Side-chain changes in a minibinder for a Selenomonas MBL fold metallo-hydrolase

The starting design is a 67-residue helical minibinder that lays its first two helices across a loop-rich surface of an MBL fold metallo-hydrolase from Selenomonas. Every structure and binding effect described here is predicted by computation rather than measured.

Target sequence: MLYLIETHGPITTNTYLYGDDATQHAFLIDPGFEPERILAAIREKGITVERILLTHGHFDHIGAALAVSDALGALPICMWEKGRKYAESPNWNLSANFFPPAGFTLPAARMTYLPDGACLALAAAPACRLHLTATPGHTEDGCSYVSEAAARRTDGDRLAFVGDTIFRASYGATHFPGGDEPTLMQSIKTRLLTLPKDTLLLSGHSEPTTVGEERTRAWYR

Starting design: MKTELTEKQKARGRKHLDIFLKWLKKRDFTKEEKLEIFGIFVASQSAQSAYYDVEMEEKEKLDEVLN

This is the structural model for those sequences.
């Protein structure tokens, strides 16, 4: 299954549920805001969330993570190991700008920091896997979660949760602290646009697109 | 080069801008802080040109909240 929830804070963020239809176990990706709406959707759909996955540590992708984790029995919140700096700093994650003076952080005890290349499988459905793929440039910690079928070039759900790396007809801003446009272009070209052309790209702030469609953009050539 | 936007993309942009402005109106920021926060909001969006077009159509409403 795949569900999109547009979660509304000052910035509206695409929050995703992705998982196995037979078991109804899933990953929750980028719980941005509105933890009560996220929890209501999980309950109404009969979904069991096993882990929370973060594509990067900006406040609009992490804002509901702790509240949802607490409500579901202290679920692990996972991200690329570079994300620690963002999770632990209101200035790096930009929450200090929007929620002064304190902003917010994620507690270290709830975090699972993973290396590039980590494979995350649902315990209830071990064939349902996401591959953590470092795609920095919007932030230092930017990563994507690439489905087993996309990563292995097999039949099945070919998709990637790309956060703010690439959008439909655009790409992430690089002027925030830790951003770097040459790094972002390298991430997109070498880690995402090399996936099968029918791979669905599911971003933080755009409509869905595909690898094949985005390959045609003049700015990637 | 500016990509042409569909009516659905423009409507989505208006919805997101309206939500942002309602949130901002409830806060006690200085004008300089509001402008910085608005810049972050625009930069976070996938279709910055949509917000430019919406800004021009909604200029009076935008000016009321930012000023």
């Amino acid at each position: 299954m795949l569900y999109l929830i547009e979660t509304h804070g000052p910035i509206t963020t695409n929050t995703y549920l992705y998982g196995d239809d037979a078991t109804q176990h899933a990953f929750l990706i980028d719980p941005g805001f509105e933890p009560e709406r996220i929890l209501a959707a999980i309950r109404e759909k009969g979904i069991t969330v096993e882990r929370i996955l973060l594509t990067h540590g900006h406040f609009d992708h992490i804002g509901a993570a702790l509240a949802v984790s607490d409500a579901l029995g202290a679920l692990p919140i996972c991200m690329w190991e570079k994300g620690r700096k963002y999770a632990e700093s209101p200035n790096w994650n930009l929450s200090a700008n929007f929620f002064p003076p304190a902003g917010f952080t994620l507690p270290a005890a709830r975090m699972t920091y993973l290396p590039d290349g980590a494979c995350l499988a649902l315990a209830a459905a071990p064939a349902c896997r996401l591959h953590l793929t470092a795609t920095p440039g919007h932030t230092e910690d930017g990563c994507s979660y690439v489905s087993e079928a996309a990563a292995r070039r097999t039949d099945g759900d070919r998709l990637a949760f790309v956060g703010d790396t690439i959008f439909r007809a655009s790409y992430g801003a690089t002027h925030f602290p830790g951003g770097d446009e040459p790094t972002l272009m390298q991430s997109i070209k070498t880690r995402l646009l090399t996936l099968p052309k029918d791979t669905l790209l599911l971003s933080g702030h755009s409509e869905p697109t595909t690898v094949g469609e985005e390959r045609t953009r003049a700015w990637y050539r | 080069m500016k990509t042409e936007l569909t009516e659905k993309q423009k409507a989505r942009g208006r919805k997101h801008l309206d939500i942002f402005l309602k949130w901002l109106k409830k806060r006690d920021f200085t004008k300089e802080e509001k402008l910085e926060i608005f810049g972050i909001f625009v930069a976070s969006q996938s279709a910055q040109s949509a917000y430019y077009d919406v800004e021009m159509e909604e200029k009076e409403k935008l000016d009321e909240v930012l000023n």

On binder helix 1, R12 and K15 form salt bridges with target E6, while I19, F20 and W23 cover target H8, P10, F98 and F99. On helix 2, I37, I40 and A43 meet target N97, F98 and F176. Just beyond it, binder S46 sits among target F167, S170, H205 and S206. This design is the first incumbent, the running best on which each variant is built and against which it is judged.

1. What happens with F29S, in the loop after helix 1, and I37L, on helix 2? Result: The variant is expected to bind about as well as the incumbent, which stays. L37 keeps contact with target F98 and also reaches N97. S29 gives up the ring's contact with target P100, but binder R27 moves against that proline and hydrogen-bonds to the target F98 backbone, perhaps compensating.

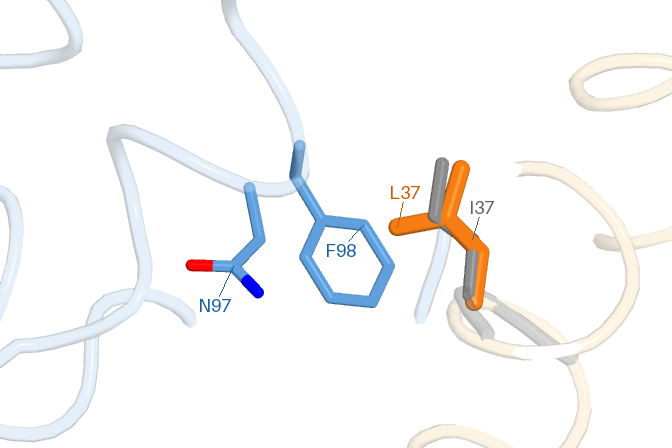
I37L is shown with the old side chain in gray, the new one in orange, and target N97 and F98 in blue. Dashes in these pictures mark polar contacts in a single prediction; the text goes by what most predictions agree on, which may be fewer bonds.

2. How does helix 1 respond to R12K and F20I? Result: A weaker binder is expected, and neither mutation is kept. Lysine preserves the salt bridge to target E6 but loses arginine's hydrogen bond to the target H205 backbone and its contact with S206. I20 still meets target P10. The likelier cost is the loss of arginine's broad guanidinium group, which can engage several partners at once.

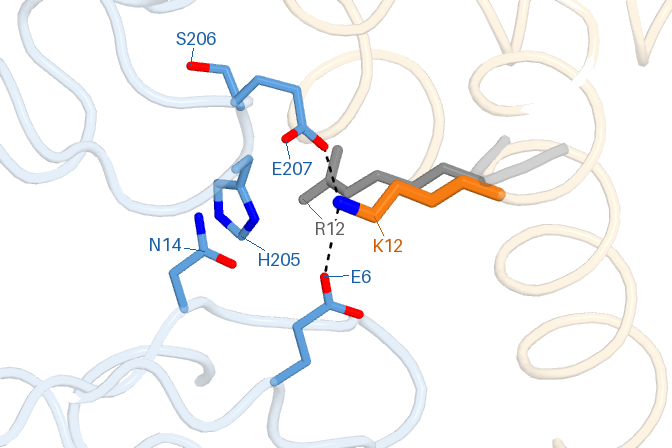
R12K is shown beside target E6, N14, H205, S206 and E207.

3. What do S44E and Q45I do on helix 2? Result: This variant is expected to be a far weaker binder and is set aside. E44 retains serine's contact with target I11 and adds a hydrogen bond to H205, but brings negative charge close to target D60 and D164. I45 loses a faint contact with target I11. Repulsion plausibly outweighs the gains, which include new contacts from binder A47 and Q48.

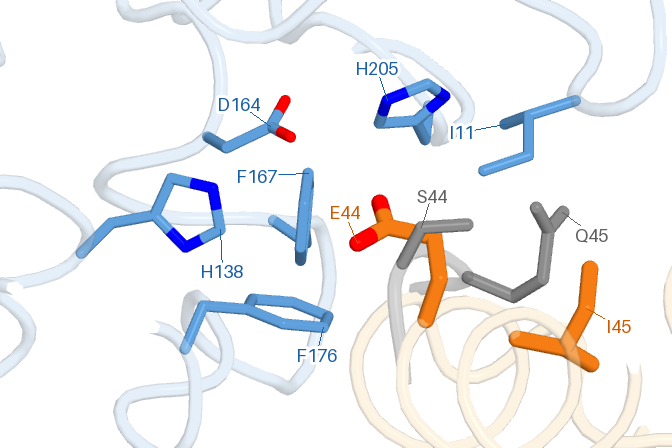
S44E and Q45I appear with target residues including I11, D164 and H205.

4. What follows from I19N alone, on helix 1? Result: The expectation is a weaker binder, so I19 stays. Isoleucine rests against target H8, whereas asparagine instead hydrogen-bonds to the target G9 backbone. That bond apparently does not repay the lost nonpolar contact and the cost of stripping water from an amide.

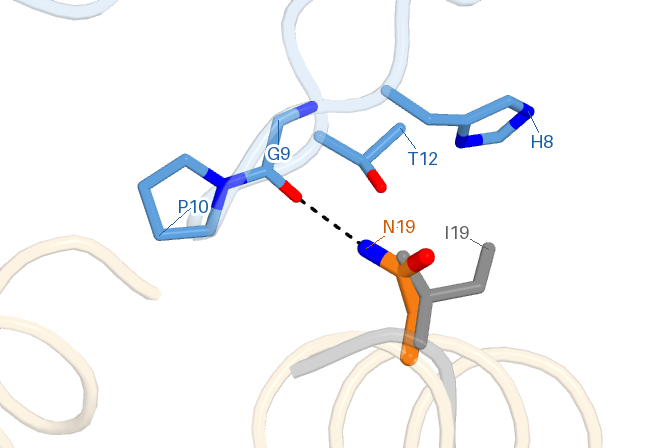
I19N is shown with target H8, G9, P10 and T12.

5. How do G13F, on helix 1, and S46G, in the loop after helix 2, fare together? Result: The variant is expected to be a stronger binder and becomes the incumbent. F13 has no lasting contact with the target. G46 loses serine's hydrogen bonds and close fit, only grazing target F167, S170 and Y171, while binder A47 takes over the backbone hydrogen bond to S170. Removing a glycine may steady the helix, and adding one may let the loop settle, but neither effect is isolated.

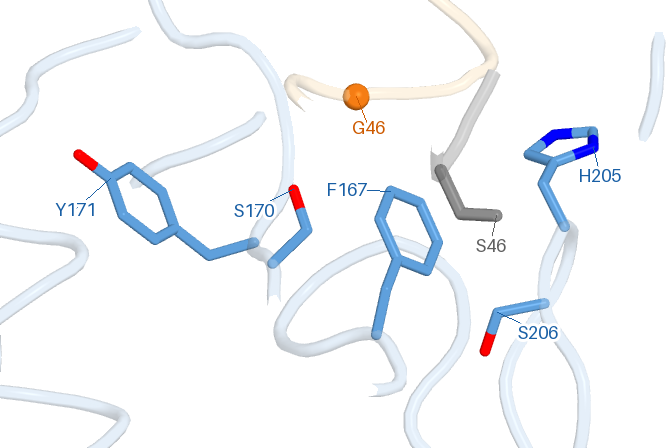
S46G appears among target F167, S170, Y171, H205 and S206.

6. What about I37M on helix 2 with A47G in the following loop? Result: Predicted binding is essentially unchanged, and the incumbent stands. In the incumbent, I37 touches target N97 and F98, while methionine keeps only F98. G47 loses the backbone hydrogen bond to target S170. These losses appear tolerable.

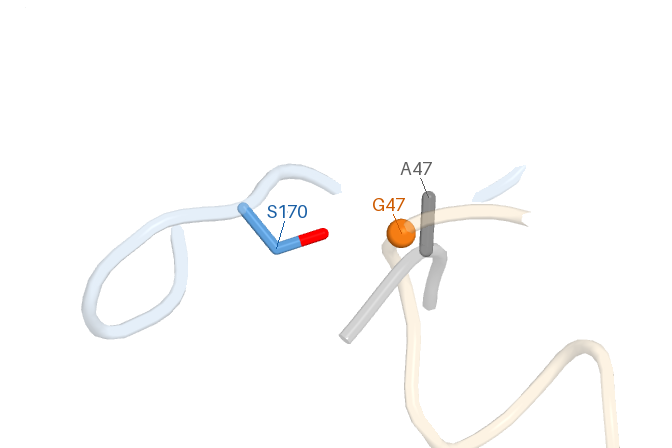
A47G is shown next to target S170.

7. What is the effect of R12G on helix 1 and A43G on helix 2? Result: The pair is expected to give a weaker binder and is dropped. G12 loses arginine's links to target E6, N14, H205 and S206, and G43 only brushes target F176, where alanine sits snugly. Binder A47 also loses its bond to target S170. Glycine may additionally loosen both helices.

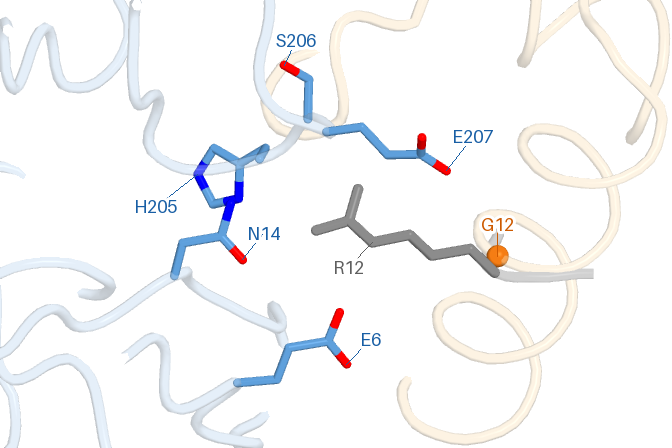
R12G appears with target E6, N14, H205, S206 and E207.

8. How does helix 2 take I40S and F41I? Result: A much weaker binder is expected, so the incumbent remains. I40 spans target N97, F98 and F176, but serine reaches only F176. I41 fits more closely than phenylalanine against target P10, I11 and F98, yet binder E36 and I37 lose target N97, and binder A43 loses target F176. This suggests that nonpolar bulk at position 40 seats the whole helix.

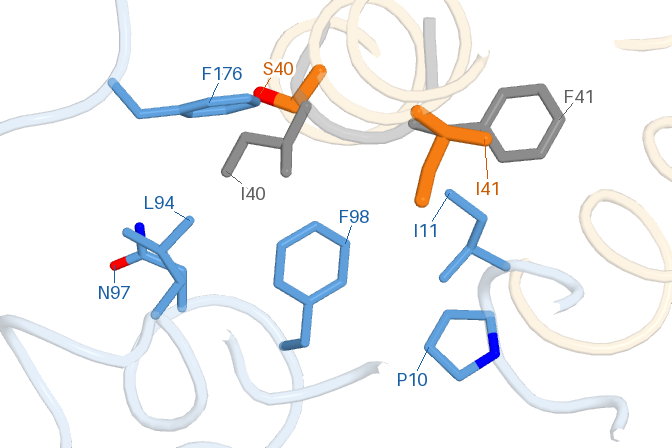
I40S and F41I are shown with target residues including P10, I11, N97, F98 and F176.

9. What does L5E do in the binder's N-terminal loop? Result: The variant is expected to be a comparable binder, and L5 is retained. A glancing contact with target R168 becomes a salt bridge, but the glutamate also lies near target E213. Attraction and repulsion may cancel.

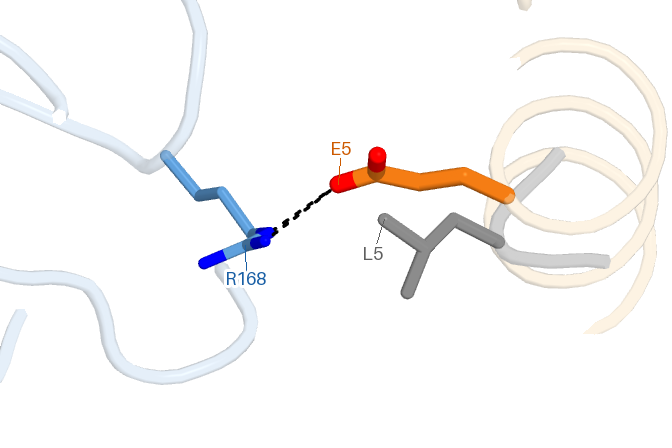
L5E is shown beside target R168.

10. What comes of W23V on helix 1 with A43M on helix 2? Result: This is expected to be a far weaker binder, and both mutations are discarded. Tryptophan covers target P10, F98 and F99, whereas valine reaches only P10. Methionine adds target A173 and H175 to alanine's contact with F176. Uncovering the two phenylalanines is the likelier cost, although a penalty from M43 cannot be excluded.

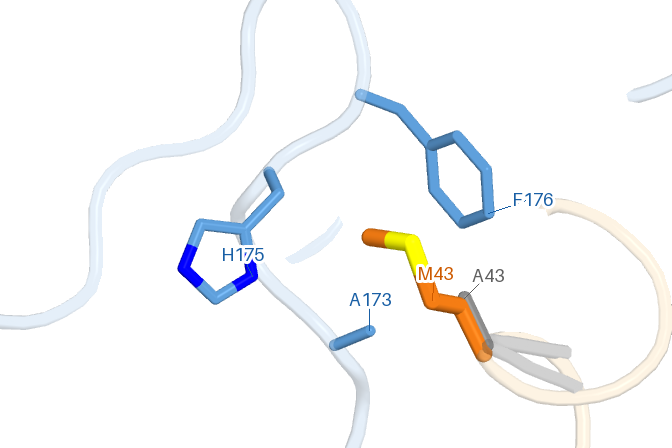
A43M appears with target A173, H175 and F176.

11. And if W23F on helix 1 is paired with the loop mutation G46W? Result: Binding is predicted to weaken, so the incumbent holds. F23 touches the same target residues as W23. W46 presses against target F167, H205 and S206, where glycine makes little or no contact, and its backbone bonds to S170. However, binder K15 loses its salt bridge to target E6, and binder A47 its bond to target S170. Bulk in the loop may shift the binder, or the smaller ring at position 23 may fit less well.

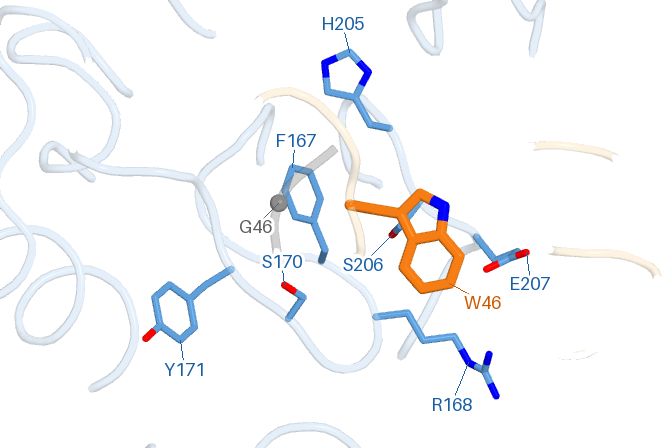
G46W is shown among target residues including F167, S170, H205 and S206.

12. What does E55A do on helix 3? Result: A stronger binder is expected, and this variant becomes the incumbent. Neither side chain holds a contact with the target. Elsewhere, binder A47 settles against target Y171 and gains a backbone-to-backbone hydrogen bond with it, while binder I37 loses target N97. The effect seems indirect, and the contacts do not reveal its cause.

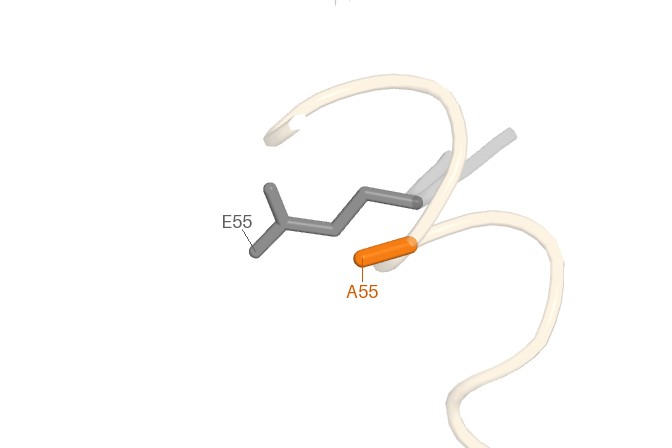
E55A is shown with no target residue close enough to be drawn.

13. How does I37L on helix 2 combine with Q48N in the following loop? Result: The variant is expected to be a stronger binder, and both mutations carry forward. L37 touches target N97 as well as F98. N48 keeps the backbone bond to target S170 and adds a hydrogen bond to the A169 backbone, while binder Q45 gains a backbone bond to target S170. Since I37L brings no net gain alongside F29S, the shorter amide may matter more, but it is never tested alone.

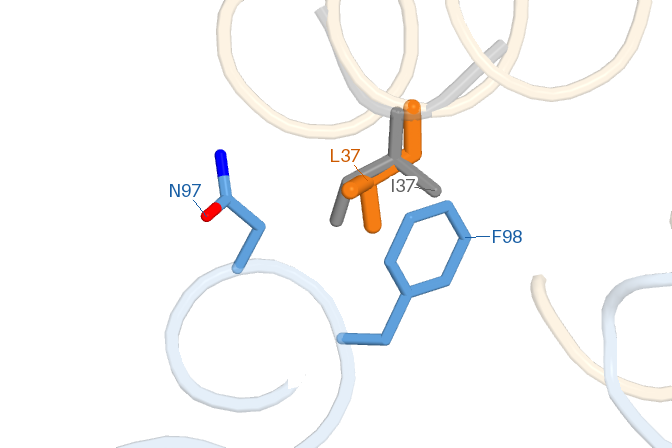
I37L appears beside target N97 and F98.

14. What happens with F20V alone, on helix 1? Result: It is expected to be a similar binder, and F20 stays. Valine still meets target P10, and binder S44 and N48 gain contacts with target H205 and S170, respectively. A smaller nonpolar side chain seems sufficient here, which supports R12K as the main cost in variant 2.

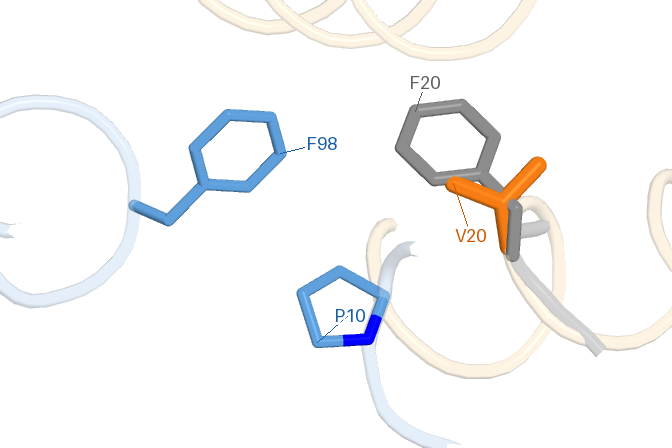
F20V is shown with target P10 and F98.

15. What do R12F on helix 1 and the loop mutation N48D produce? Result: The expected binder is weaker, and neither mutation is adopted. Phenylalanine merely skims target E6, giving up arginine's network with E6, N14, H205, S206 and E207. Aspartate cannot donate asparagine's hydrogen bond to the target A169 backbone, and binder positions 45, 47 and 48 all lose their backbone bonds to target S170, although binder M1 gains a contact there. Either mutation could account for the decline.

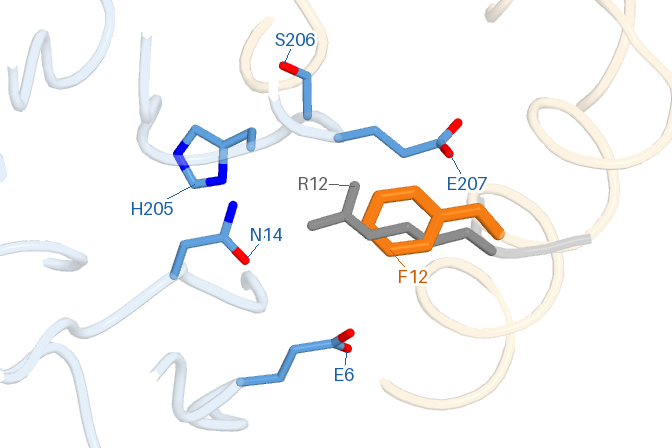
R12F appears with target E6, N14, H205, S206 and E207.

The best design overall is variant 13, which carries G13F, I37L, S46G, Q48N and E55A. It is expected to be a far stronger binder than the starting design, and its interface is predicted with confidence.

Final design: MKTELTEKQKARFRKHLDIFLKWLKKRDFTKEEKLELFGIFVASQGANSAYYDVAMEEKEKLDEVLN

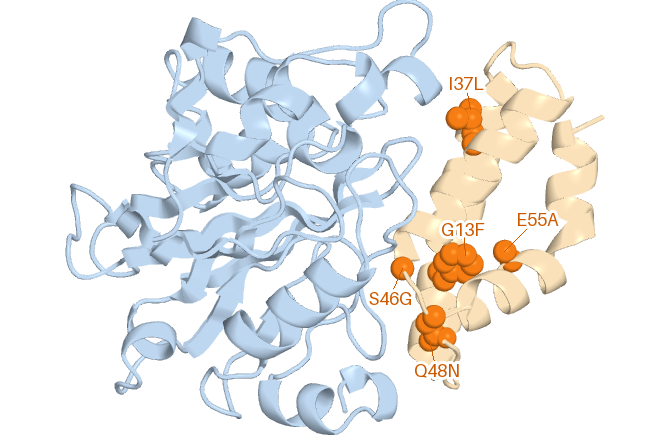
The whole final complex shows the target in pale blue and the binder in pale orange, with side chains that differ from the start as orange spheres.

What does this target want from a binder? The predictions favor nonpolar cover for target H8, P10, F98, F99 and F176, supplied chiefly by isoleucine at binder position 19, tryptophan at 23 and isoleucine at 40. They favor arginine at 12 to link target E6 with the H205 backbone. They also favor a binder loop with glycine at 46 and asparagine at 48, hydrogen-bonded along target A169 to Y171. Binder F13 and A55 accompany predicted gains without steadily touching the target, and positions 20 and 37 tolerate some nonpolar substitution. Many of these preferences rest on paired mutations and remain inferences. The predictions argue against small side chains at 23 or 40, a polar one at 19, replacing R12, bulk at 46, and negative charge at 48 or especially at 44, near target D60 and D164.